Designing a nanobody against a pentacotripeptide-repeat region

Target, the pentacotripeptide-repeat region of a PRORP domain-containing protein from Ensete ventricosum: MSHFGRLRSLALPFMALEPKLLELFHEMQEEGLMPNSVTFVAVLTVCGHAGLVDKGIRIFESMKQRCNIKSGVEHYGCAVDLLARSGRLSEALNVIAKVP

Starting nanobody: QVQLQESGGGLVAAGGSLRLSCAASGNSFSLYAYGWYRQAPGKERELVASIGTSGRANYADSVKGRFTISRDNAKNTVYLAMASLKPEDTAVYYCAAWRFEDDPDDPDSIKFYLYWGQGTQVTVSS

A model of the two together, with the target as the first chain:
């Protein structure tokens, strides 16, 4: 199998999930619905199942930095699980250290 | 960057009416969703009403039929018309604006923006 074909195979799952996530957020904005903690847990879970580790981490950090939504224990748990499953243990330990 | 300034609060008798305004500064008013939140002393901030980019409005059950949210894209202003006011409506009212934006440096990511105003006091006397 060519290197090019392998890259195309990996891109398909991300494309299918990313349009659905983008569509969800777009629809929430059109409907006047603000994301809440349940919304972000769902996003992190989808990212974890799809192997979108870096995207999941960026969304988590954006939640803390830009939206003034307080992170709950559930959000930290999802972030730790995502990092640990991807083999990024030092980062997972750092997140655990920040949990109040 | 969006800055929000609420106005129109004050003291009003029960059964009365009041209209709050939220003036938004900055570019792209029409790309944001907006909401009114309120916080009474000792209570958590709660959603009162919100309005999407489509113009769809949402209301808390406690204000349905009494309050109306609207937006005027030409004036960059969001309104909350409050009627049949009750002492339980006494609170500081905050305007909020939020938006999802595609990240131009990472097409696989979305950024979330949320801005709050300073608040305006509404006091409903019995």
């Amino acid at each position: 199998m060519s290197h090019f074909g392998r890259l195309r195979s990996l891109a398909l799952p991300f494309m299918a999930l990313e349009p659905k996530l983008l569509e969800l957020f777009h629809e929430m904005q059109e409907e006047g619905l603000m994301p809440n903690s349940v919304t972000f847990v769902a996003v992190l879970t989808v990212c974890g199942h799809a192997g979108l580790v870096d995207k999941g981490i960026r969304i988590f950090e954006s939640m803390k930095q830009r939206c003034n939504i307080k992170s709950g224990v559930e959000h930290y748990g999802c972030a730790v699980d995502l990092l640990a499953r991807s083999g990024r243990l030092s980062e997972a330990l750092n997140v655990i250290a920040k949990v109040p | 960057q969006v800055q929000l300034q609420e106005s129109g609060g004050g003291l009003v008798a029960a059964g009365g009416s009041l209209r709050l305004s939220c003036a938004a500064s900055g570019n792209s008013f029409s790309l944001y969703a907006y909401g009114w939140y309120r916080q009474a002393p000792g209570k958590e901030r709660e959603l009162v009403a919100s309005i999407g980019t489509s113009g769809r409005a949402n209301y808390a059950d406690s204000v349905k039929g009494r309050f109306t949210i609207s937006r005027d894209n030409a004036k960059n202003t969001v309104y909350l018309a409050m009627a049949s006011l009750k002492p339980e409506d006494t609170a500081v009212y905050y305007c909020a604006a939020w938006r999802f934006e595609d990240d131009p440096d990472d097409p696989d990511s979305i950024k979330f923006y949320l801005y709050w105003g300073q608040g305006t006091q509404v006091t409903v006397s019995s």

Numbering is sequential along each chain. The nanobody's CDR2 initially follows target Gln29 to Gly32, where a helix becomes a loop. CDR3 covers hydrophobic target residues, including Phe25, Met34, Pro35 and Cys67, with charged ones nearby. Every structure and binding verdict here is computed rather than measured.

Substitutions are always in the nanobody and are made on the incumbent, the best design so far.

Q: In CDR3, Phe100 rests on target Phe25 and Pro35, Ile110 on Leu22 and Phe25, and Leu114 on Met34 and Cys67. With Phe100 to Trp, Ile110 to Val and Leu114 to Trp, is predicted binding worse than at the start?

A: No, better, and this becomes the incumbent. Trp100 spreads across target Leu22, Phe25, His26 and Gln29, hydrogen-bonding to the Phe25 backbone. Val110 keeps Phe25, while Trp114 adds Pro35 and a backbone hydrogen bond with Arg66. The larger rings probably bury more hydrophobic surface, though credit is shared.

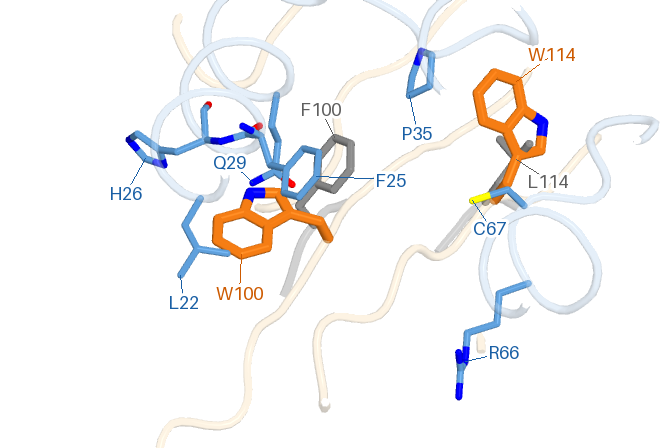
Phe100 to Trp and Leu114 to Trp near target Phe25, Pro35 and Cys67, with old side chains gray, new ones orange and target residues blue. These views use one predicted model apiece and draw its polar contacts as dashes; some don't hold up in repeat predictions, and the text doesn't count them.

Q: In CDR3, Glu101 has no steady partner, Asp102 grazes target Leu22, and Phe112 contacts Phe25, Phe40, Ile59 and Cys67. Classify the prediction for Glu101 to Pro, Asp102 to Gly and Phe112 to Tyr: stronger, weaker or unchanged?

A: Stronger, and all three carry forward. Tyr112 leaves target Phe25, keeps its other hydrophobic partners, and hydrogen-bonds to Ser62 and, through its backbone, Arg66. Nanobody Glu44 and Asp106 gain salt bridges to target Lys70 and Lys55. Tyrosine plausibly suits this partly polar pocket; Pro101 and Gly102 hardly meet the target but may reshape the loop.

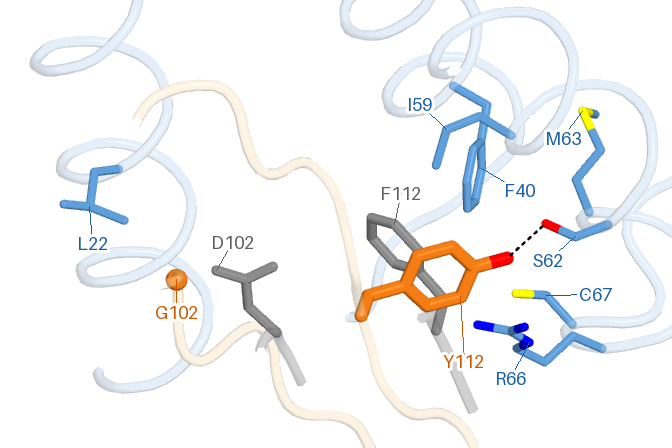
Phe112 to Tyr and Asp102 to Gly, with target Leu22, Phe40, Ile59 and Ser62.

Q: CDR1's Tyr34 skims target Met34, Asp106 pairs with Lys55, and Tyr112 occupies the Phe40 pocket. Do Tyr34 to Ile, Asp106 to Ser and Tyr112 to Ala give a firmer predicted hold than the incumbent's?

A: No, far less firm. Ile34 still skims target Met34, Ser106 loses the salt bridge, and Ala112 only brushes Ser62 and Arg66. The vacated pocket and missing charge pair are both likely costs.

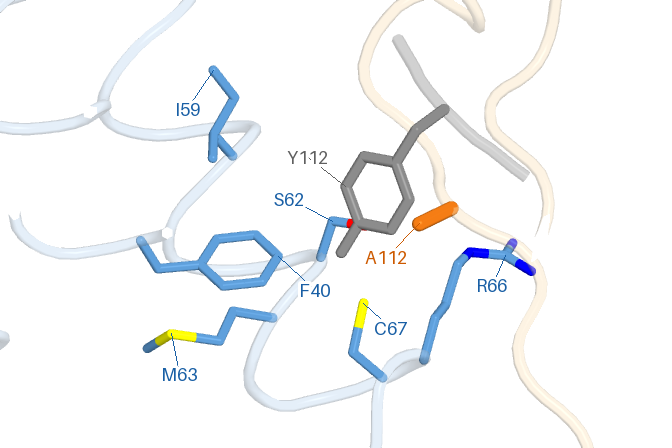
Tyr112 to Ala beside target Phe40, Ile59 and Cys67.

Q: CDR1's Ala33 touches target Gln29, and CDR2's Arg56 salt-bridges Glu31. CDR3's Asp108 lies against Leu52 and the like-charged Glu18, its backbone bonded to Lys55. Is Ala33 to Tyr, Arg56 to Tyr and Asp108 to Tyr predicted to bind worse than the incumbent?

A: Yes, far worse, with no reliable placement from which to read contacts. Crowding and the loss of Arg56's charge may outweigh any relief of repulsion near target Glu18.

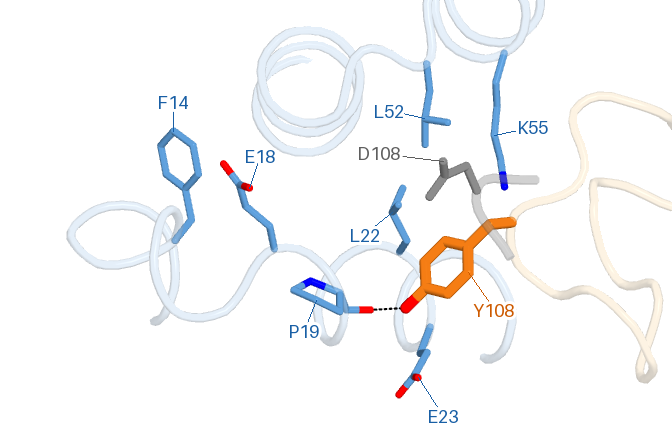
Asp108 to Tyr near target Glu18, Leu52 and Lys55.

Q: Gly35 in CDR1 and Ala96 in CDR3 both lightly touch target Met34. Which prediction fits Gly35 to Leu with Ala96 to Val: stronger, weaker or unchanged?

A: Far weaker than the incumbent. Leu35 presses against target Met34, but Val96 has no steady contact and the nanobody shifts. Its Leu47 and Ser50 lose Met34, and Glu44 loses target Lys70. Added bulk seems to crowd the space the methionine occupies.

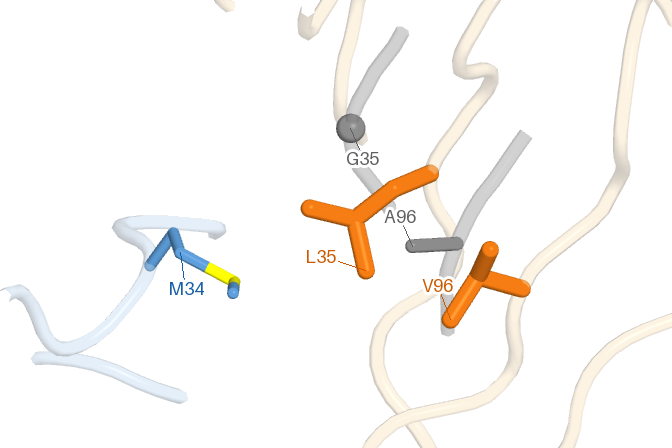
Gly35 to Leu and Ala96 to Val around target Met34.

Q: Ala96 grazes target Met34, while Trp114 covers Met34, Pro35, Arg66 and Cys67. Would Ala96 to Glu and Trp114 to Leu be expected to hold the target more firmly than the incumbent?

A: No, much less firmly. Glu96 salt-bridges target Arg66, but Leu114 merely brushes that residue, the pose moves, and nanobody Asp106 loses its salt bridge. The new charge pair apparently cannot replace broad aromatic coverage.

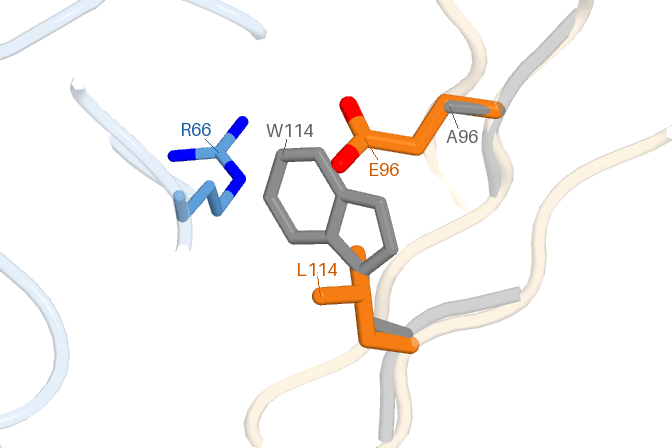
Trp114 to Leu and Ala96 to Glu near target Arg66, with the old binder overlaid on the new pose.

Q: CDR2's Thr53 and CDR3's Trp100 both make backbone hydrogen bonds to target Gln29, and Trp100 also lies against Leu22 and Phe25. Does predicted binding fall below the incumbent's with Thr53 to Ala and Trp100 to Tyr?

A: Yes, far below, and the model cannot place the nanobody with confidence. Tyrosine may cover the hydrophobic helix face less well, or alanine may loosen CDR2; this design cannot separate the two.

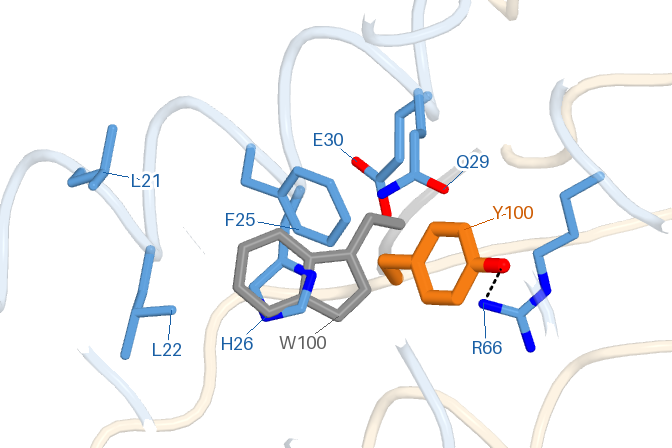
Trp100 to Tyr beside target Leu22, Phe25 and Gln29.

Q: CDR2's Asn58 hydrogen-bonds to the backbone of target Glu31 and Gly32, and Tyr112 sits among Phe40, Ile59, Arg66 and Cys67. Is Asn58 to Thr with Tyr112 to Lys predicted stronger, weaker or unchanged?

A: Far weaker than the incumbent, with an uncertain binding position. Lysine would bring positive charge into a largely hydrophobic pocket beside target Arg66, and threonine may fall short of the backbone.

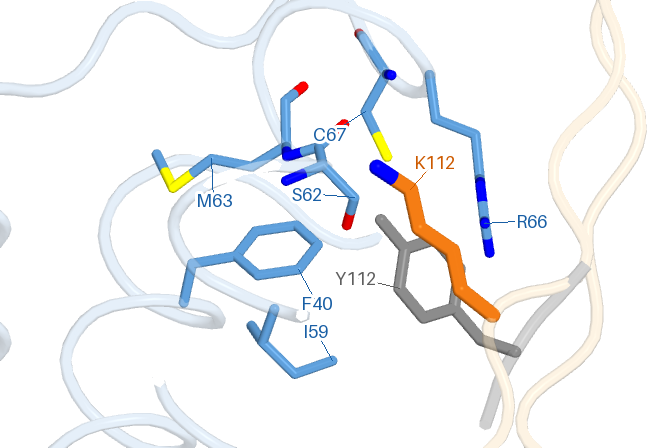
Tyr112 to Lys, overlaid on the earlier pose, with target Phe40, Ile59 and Arg66.

Q: Tyr34 and Gly102 just reach target Met34 and Leu22 respectively, and Asp106 pairs with Lys55. Do Tyr34 to Glu, Gly102 to Ile and Asp106 to Tyr make the predicted grip firmer than the incumbent's?

A: No, far looser, and no dependable complex emerges. The charge that paired with target Lys55 is gone, and isoleucine may resist a loop shape that glycine allows. Glu34's part is unclear.

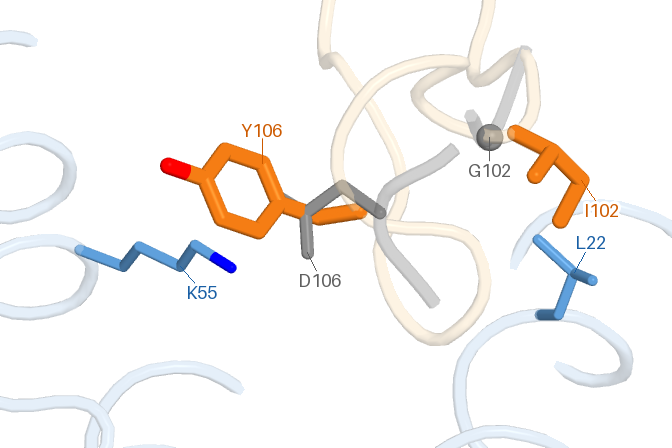
Asp106 to Tyr and Gly102 to Ile, overlaid on the earlier pose, near target Leu22 and Lys55.

Q: Val110 now lies against target Lys55 and Ile59, and Trp114 spans Met34, Pro35, Arg66 and Cys67. Is Val110 to Ile with Trp114 to Met a worse predicted binder than the incumbent?

A: Yes, by a wide margin. Ile110 keeps only target Ile59, and Met114 only Cys67. Nanobody Tyr112 loses target Arg66, and Asp106 its salt bridge. The broad ring at 114 may also support its neighbours, though isoleucine could share the blame.

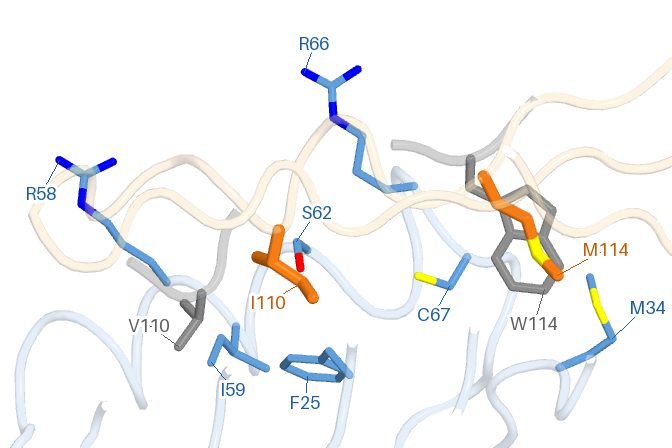
Val110 to Ile and Trp114 to Met near target Ile59 and Cys67, with the old binder overlaid on the new pose.

Q: CDR2's Ser50 hydrogen-bonds to the target Gly32 backbone and touches Met34; Val110 meets Lys55 and Ile59. Where does the prediction put Ser50 to Asn with Val110 to Lys: stronger, weaker or unchanged?

A: Far weaker than the incumbent, without a trustworthy pose. Lys110 would face the like charges of target Lys55 and Arg58, while asparagine may be too large beside Met34.

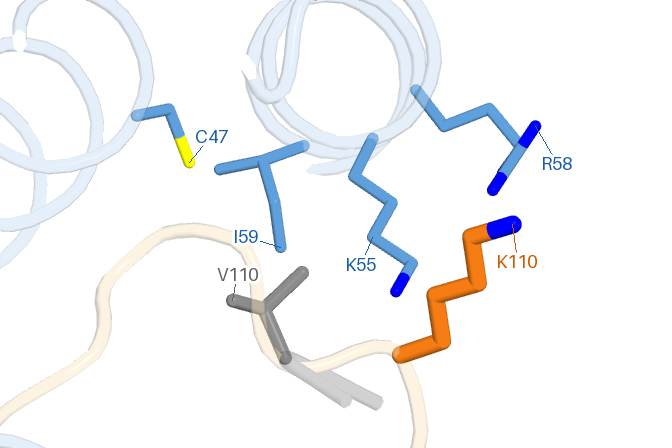
Val110 to Lys, overlaid on the earlier pose, beside target Lys55, Arg58 and Ile59.

Q: CDR2's Gly52 skims target Gln29 through Gly32, Arg56 pairs with Glu31, and CDR3's Pro107 grazes Glu18. With Gly52 to Tyr, Arg56 to Gly and Pro107 to Met, is the target predicted to be held more firmly than by the incumbent?

A: No, far less firmly, and the docking is unresolved. A ring at 52 probably obstructs the close approach of the backbones, while Gly56 cannot form a salt bridge. Losing proline may also relax CDR3.

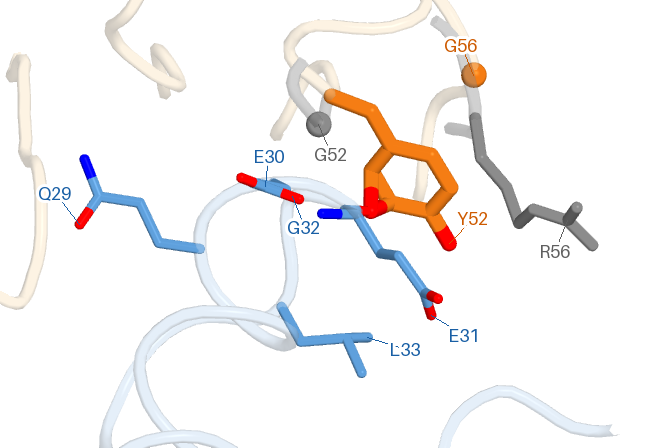
Gly52 to Tyr and Arg56 to Gly along target Gln29 to Leu33.

Q: In CDR3, Trp98 contacts target Phe25, Met28, Gln29 and Pro35, while Tyr113 has no steady partner. Is Trp98 to Phe with Tyr113 to Glu predicted to bind worse than the incumbent?

A: No, better, making it the new incumbent. Phe98 settles against target Gln29, Met34 and Pro35. Nanobody Thr53 regains a backbone hydrogen bond with target Glu30, though Trp100 loses Leu22. The smaller ring may seat better against the target loop. Glu113 makes no lasting contact, so contacts cannot explain any contribution from it.

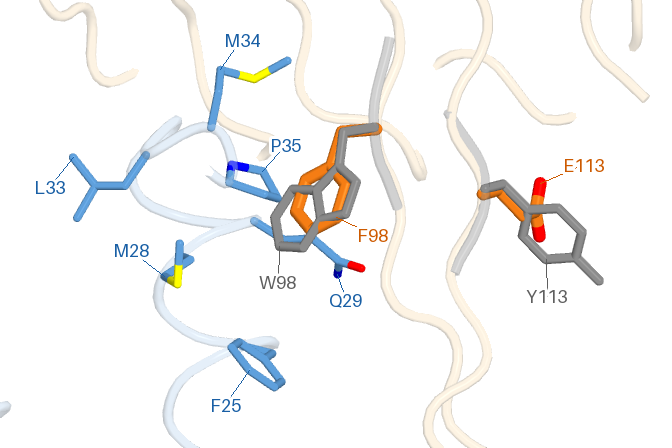
Trp98 to Phe and Tyr113 to Glu, with target Phe25, Gln29, Met34 and Pro35.

Q: Gly52 runs close to target Gln29 through Gly32, and Val110 touches Lys55 and Ile59. Sort Gly52 to Leu with Val110 to Ile by predicted binding: stronger, weaker or unchanged?

A: Far weaker than the incumbent, with no convincing placement. Bulk at 52 is again suspect, since isoleucine at 110 allowed docking in earlier designs, but neither substitution is isolated.

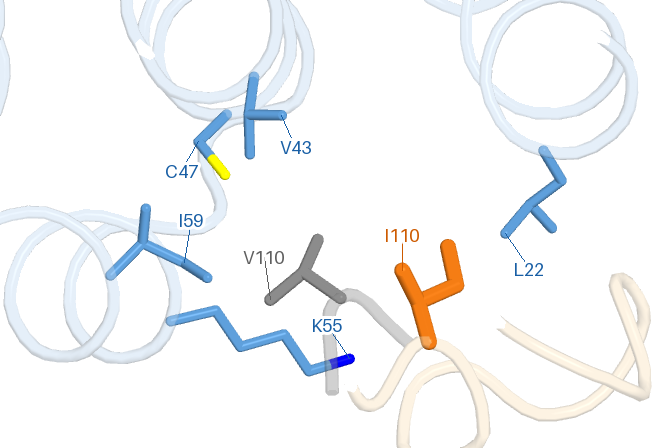
Val110 to Ile, overlaid on the earlier pose, near target Val43, Lys55 and Ile59.

Q: Ala33 rests against target Gln29, CDR3's Arg99 brushes it, and Val110 meets Lys55 and Ile59. Do Ala33 to Ser, Arg99 to Asn and Val110 to Glu tighten the predicted hold over the incumbent's?

A: No, it loosens. Ser33 keeps target Gln29 and Asn99 hydrogen-bonds to it. Glu110 salt-bridges target Lys55 but loses Ile59, while nanobody Asp106 and Asp108 lose their bonds to that lysine. The new acid seems merely to displace existing partners while sacrificing hydrophobic contact.

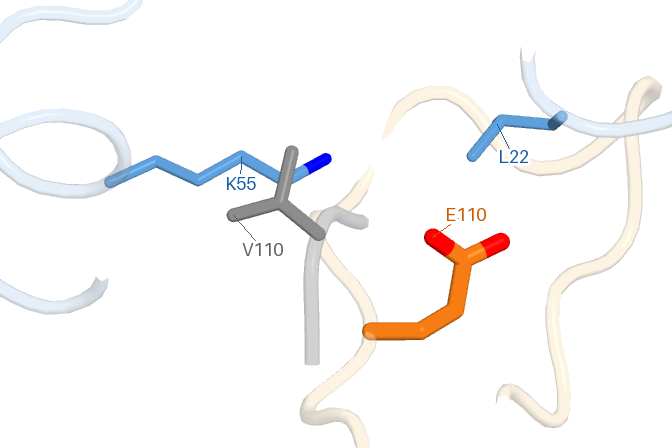
Val110 to Glu near target Leu22 and Lys55, with the old binder overlaid on the new pose.

Q: Phe98 contacts target Gln29, Met34 and Pro35; Trp100 lies on Phe25 and Val43; Trp114 covers Met34, Pro35, Arg66 and Cys67. Is predicted binding worse than the incumbent's with Phe98 to Trp, Trp100 to Phe and Trp114 to Leu?

A: Yes, far worse. With these starting residues restored, the nanobody shifts. Trp98 moves onto target Gly32 to Met34, Phe100 trades Val43 for Pro35, and Leu114 only grazes Met34. Nanobody Leu47 and Ser50 lose that methionine too. The aromatic residues probably set the pose together.

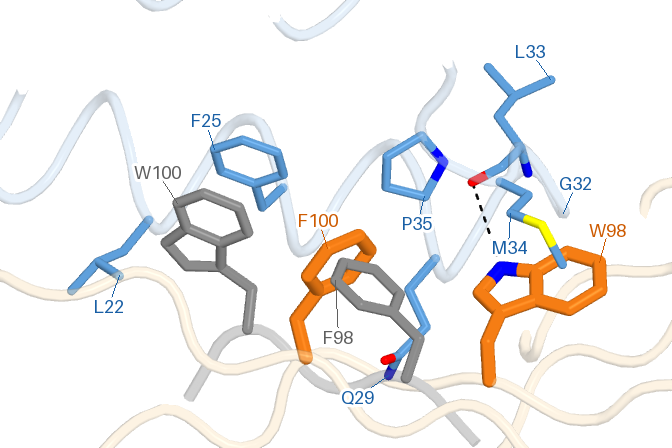
Trp100 to Phe and Phe98 to Trp around target Phe25, Gln29, Met34 and Pro35.

The best design is the one that introduces Phe98 and Glu113, retaining Trp100, Pro101, Gly102, Val110, Tyr112 and Trp114. Its interface is confidently modelled, and it is predicted to bind far better than the start.

Final sequence: QVQLQESGGGLVAAGGSLRLSCAASGNSFSLYAYGWYRQAPGKERELVASIGTSGRANYADSVKGRFTISRDNAKNTVYLAMASLKPEDTAVYYCAAFRWPGDPDDPDSVKYEWYWGQGTQVTVSS

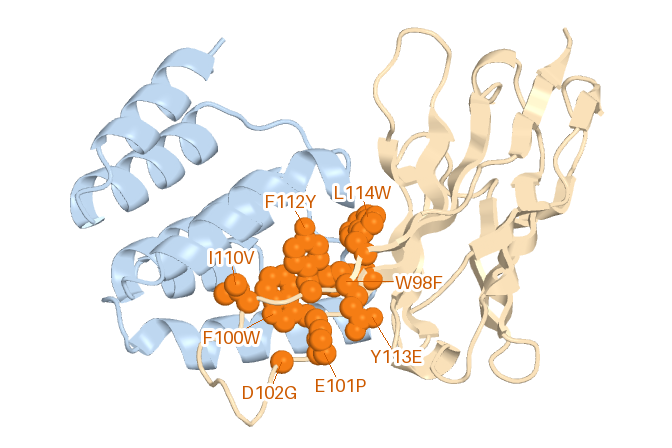
The final complex, target pale blue and nanobody pale orange, with side chains that differ from the start as orange spheres.

Because substitutions always come in groups, individual preferences remain inferences. The predictions favor an aromatic CDR3: Phe98 against target Met34 and Pro35, Trp100 over Phe25 and Val43, and Trp114 across Met34, Pro35, Arg66 and Cys67. Position 112 suits tyrosine, which contacts target Phe40 and Ile59 while hydrogen-bonding to Ser62, and 110 suits a compact, uncharged valine.

Around this core, they favor nanobody Asn58 and Ser50 bonding to the target backbone, and a slim CDR2 whose Thr53 and Ser54 pair with target Gln29 and Glu30. Nanobody Arg56, Asp106 and Glu44 supply opposite charges to target Glu31, Lys55 and Lys70. The predictions disfavor designs that enlarge nanobody positions 35, 52 or 96, put charge at 110 or 112, remove the charges at 56 or 106, or give up the tryptophans at 100 and 114.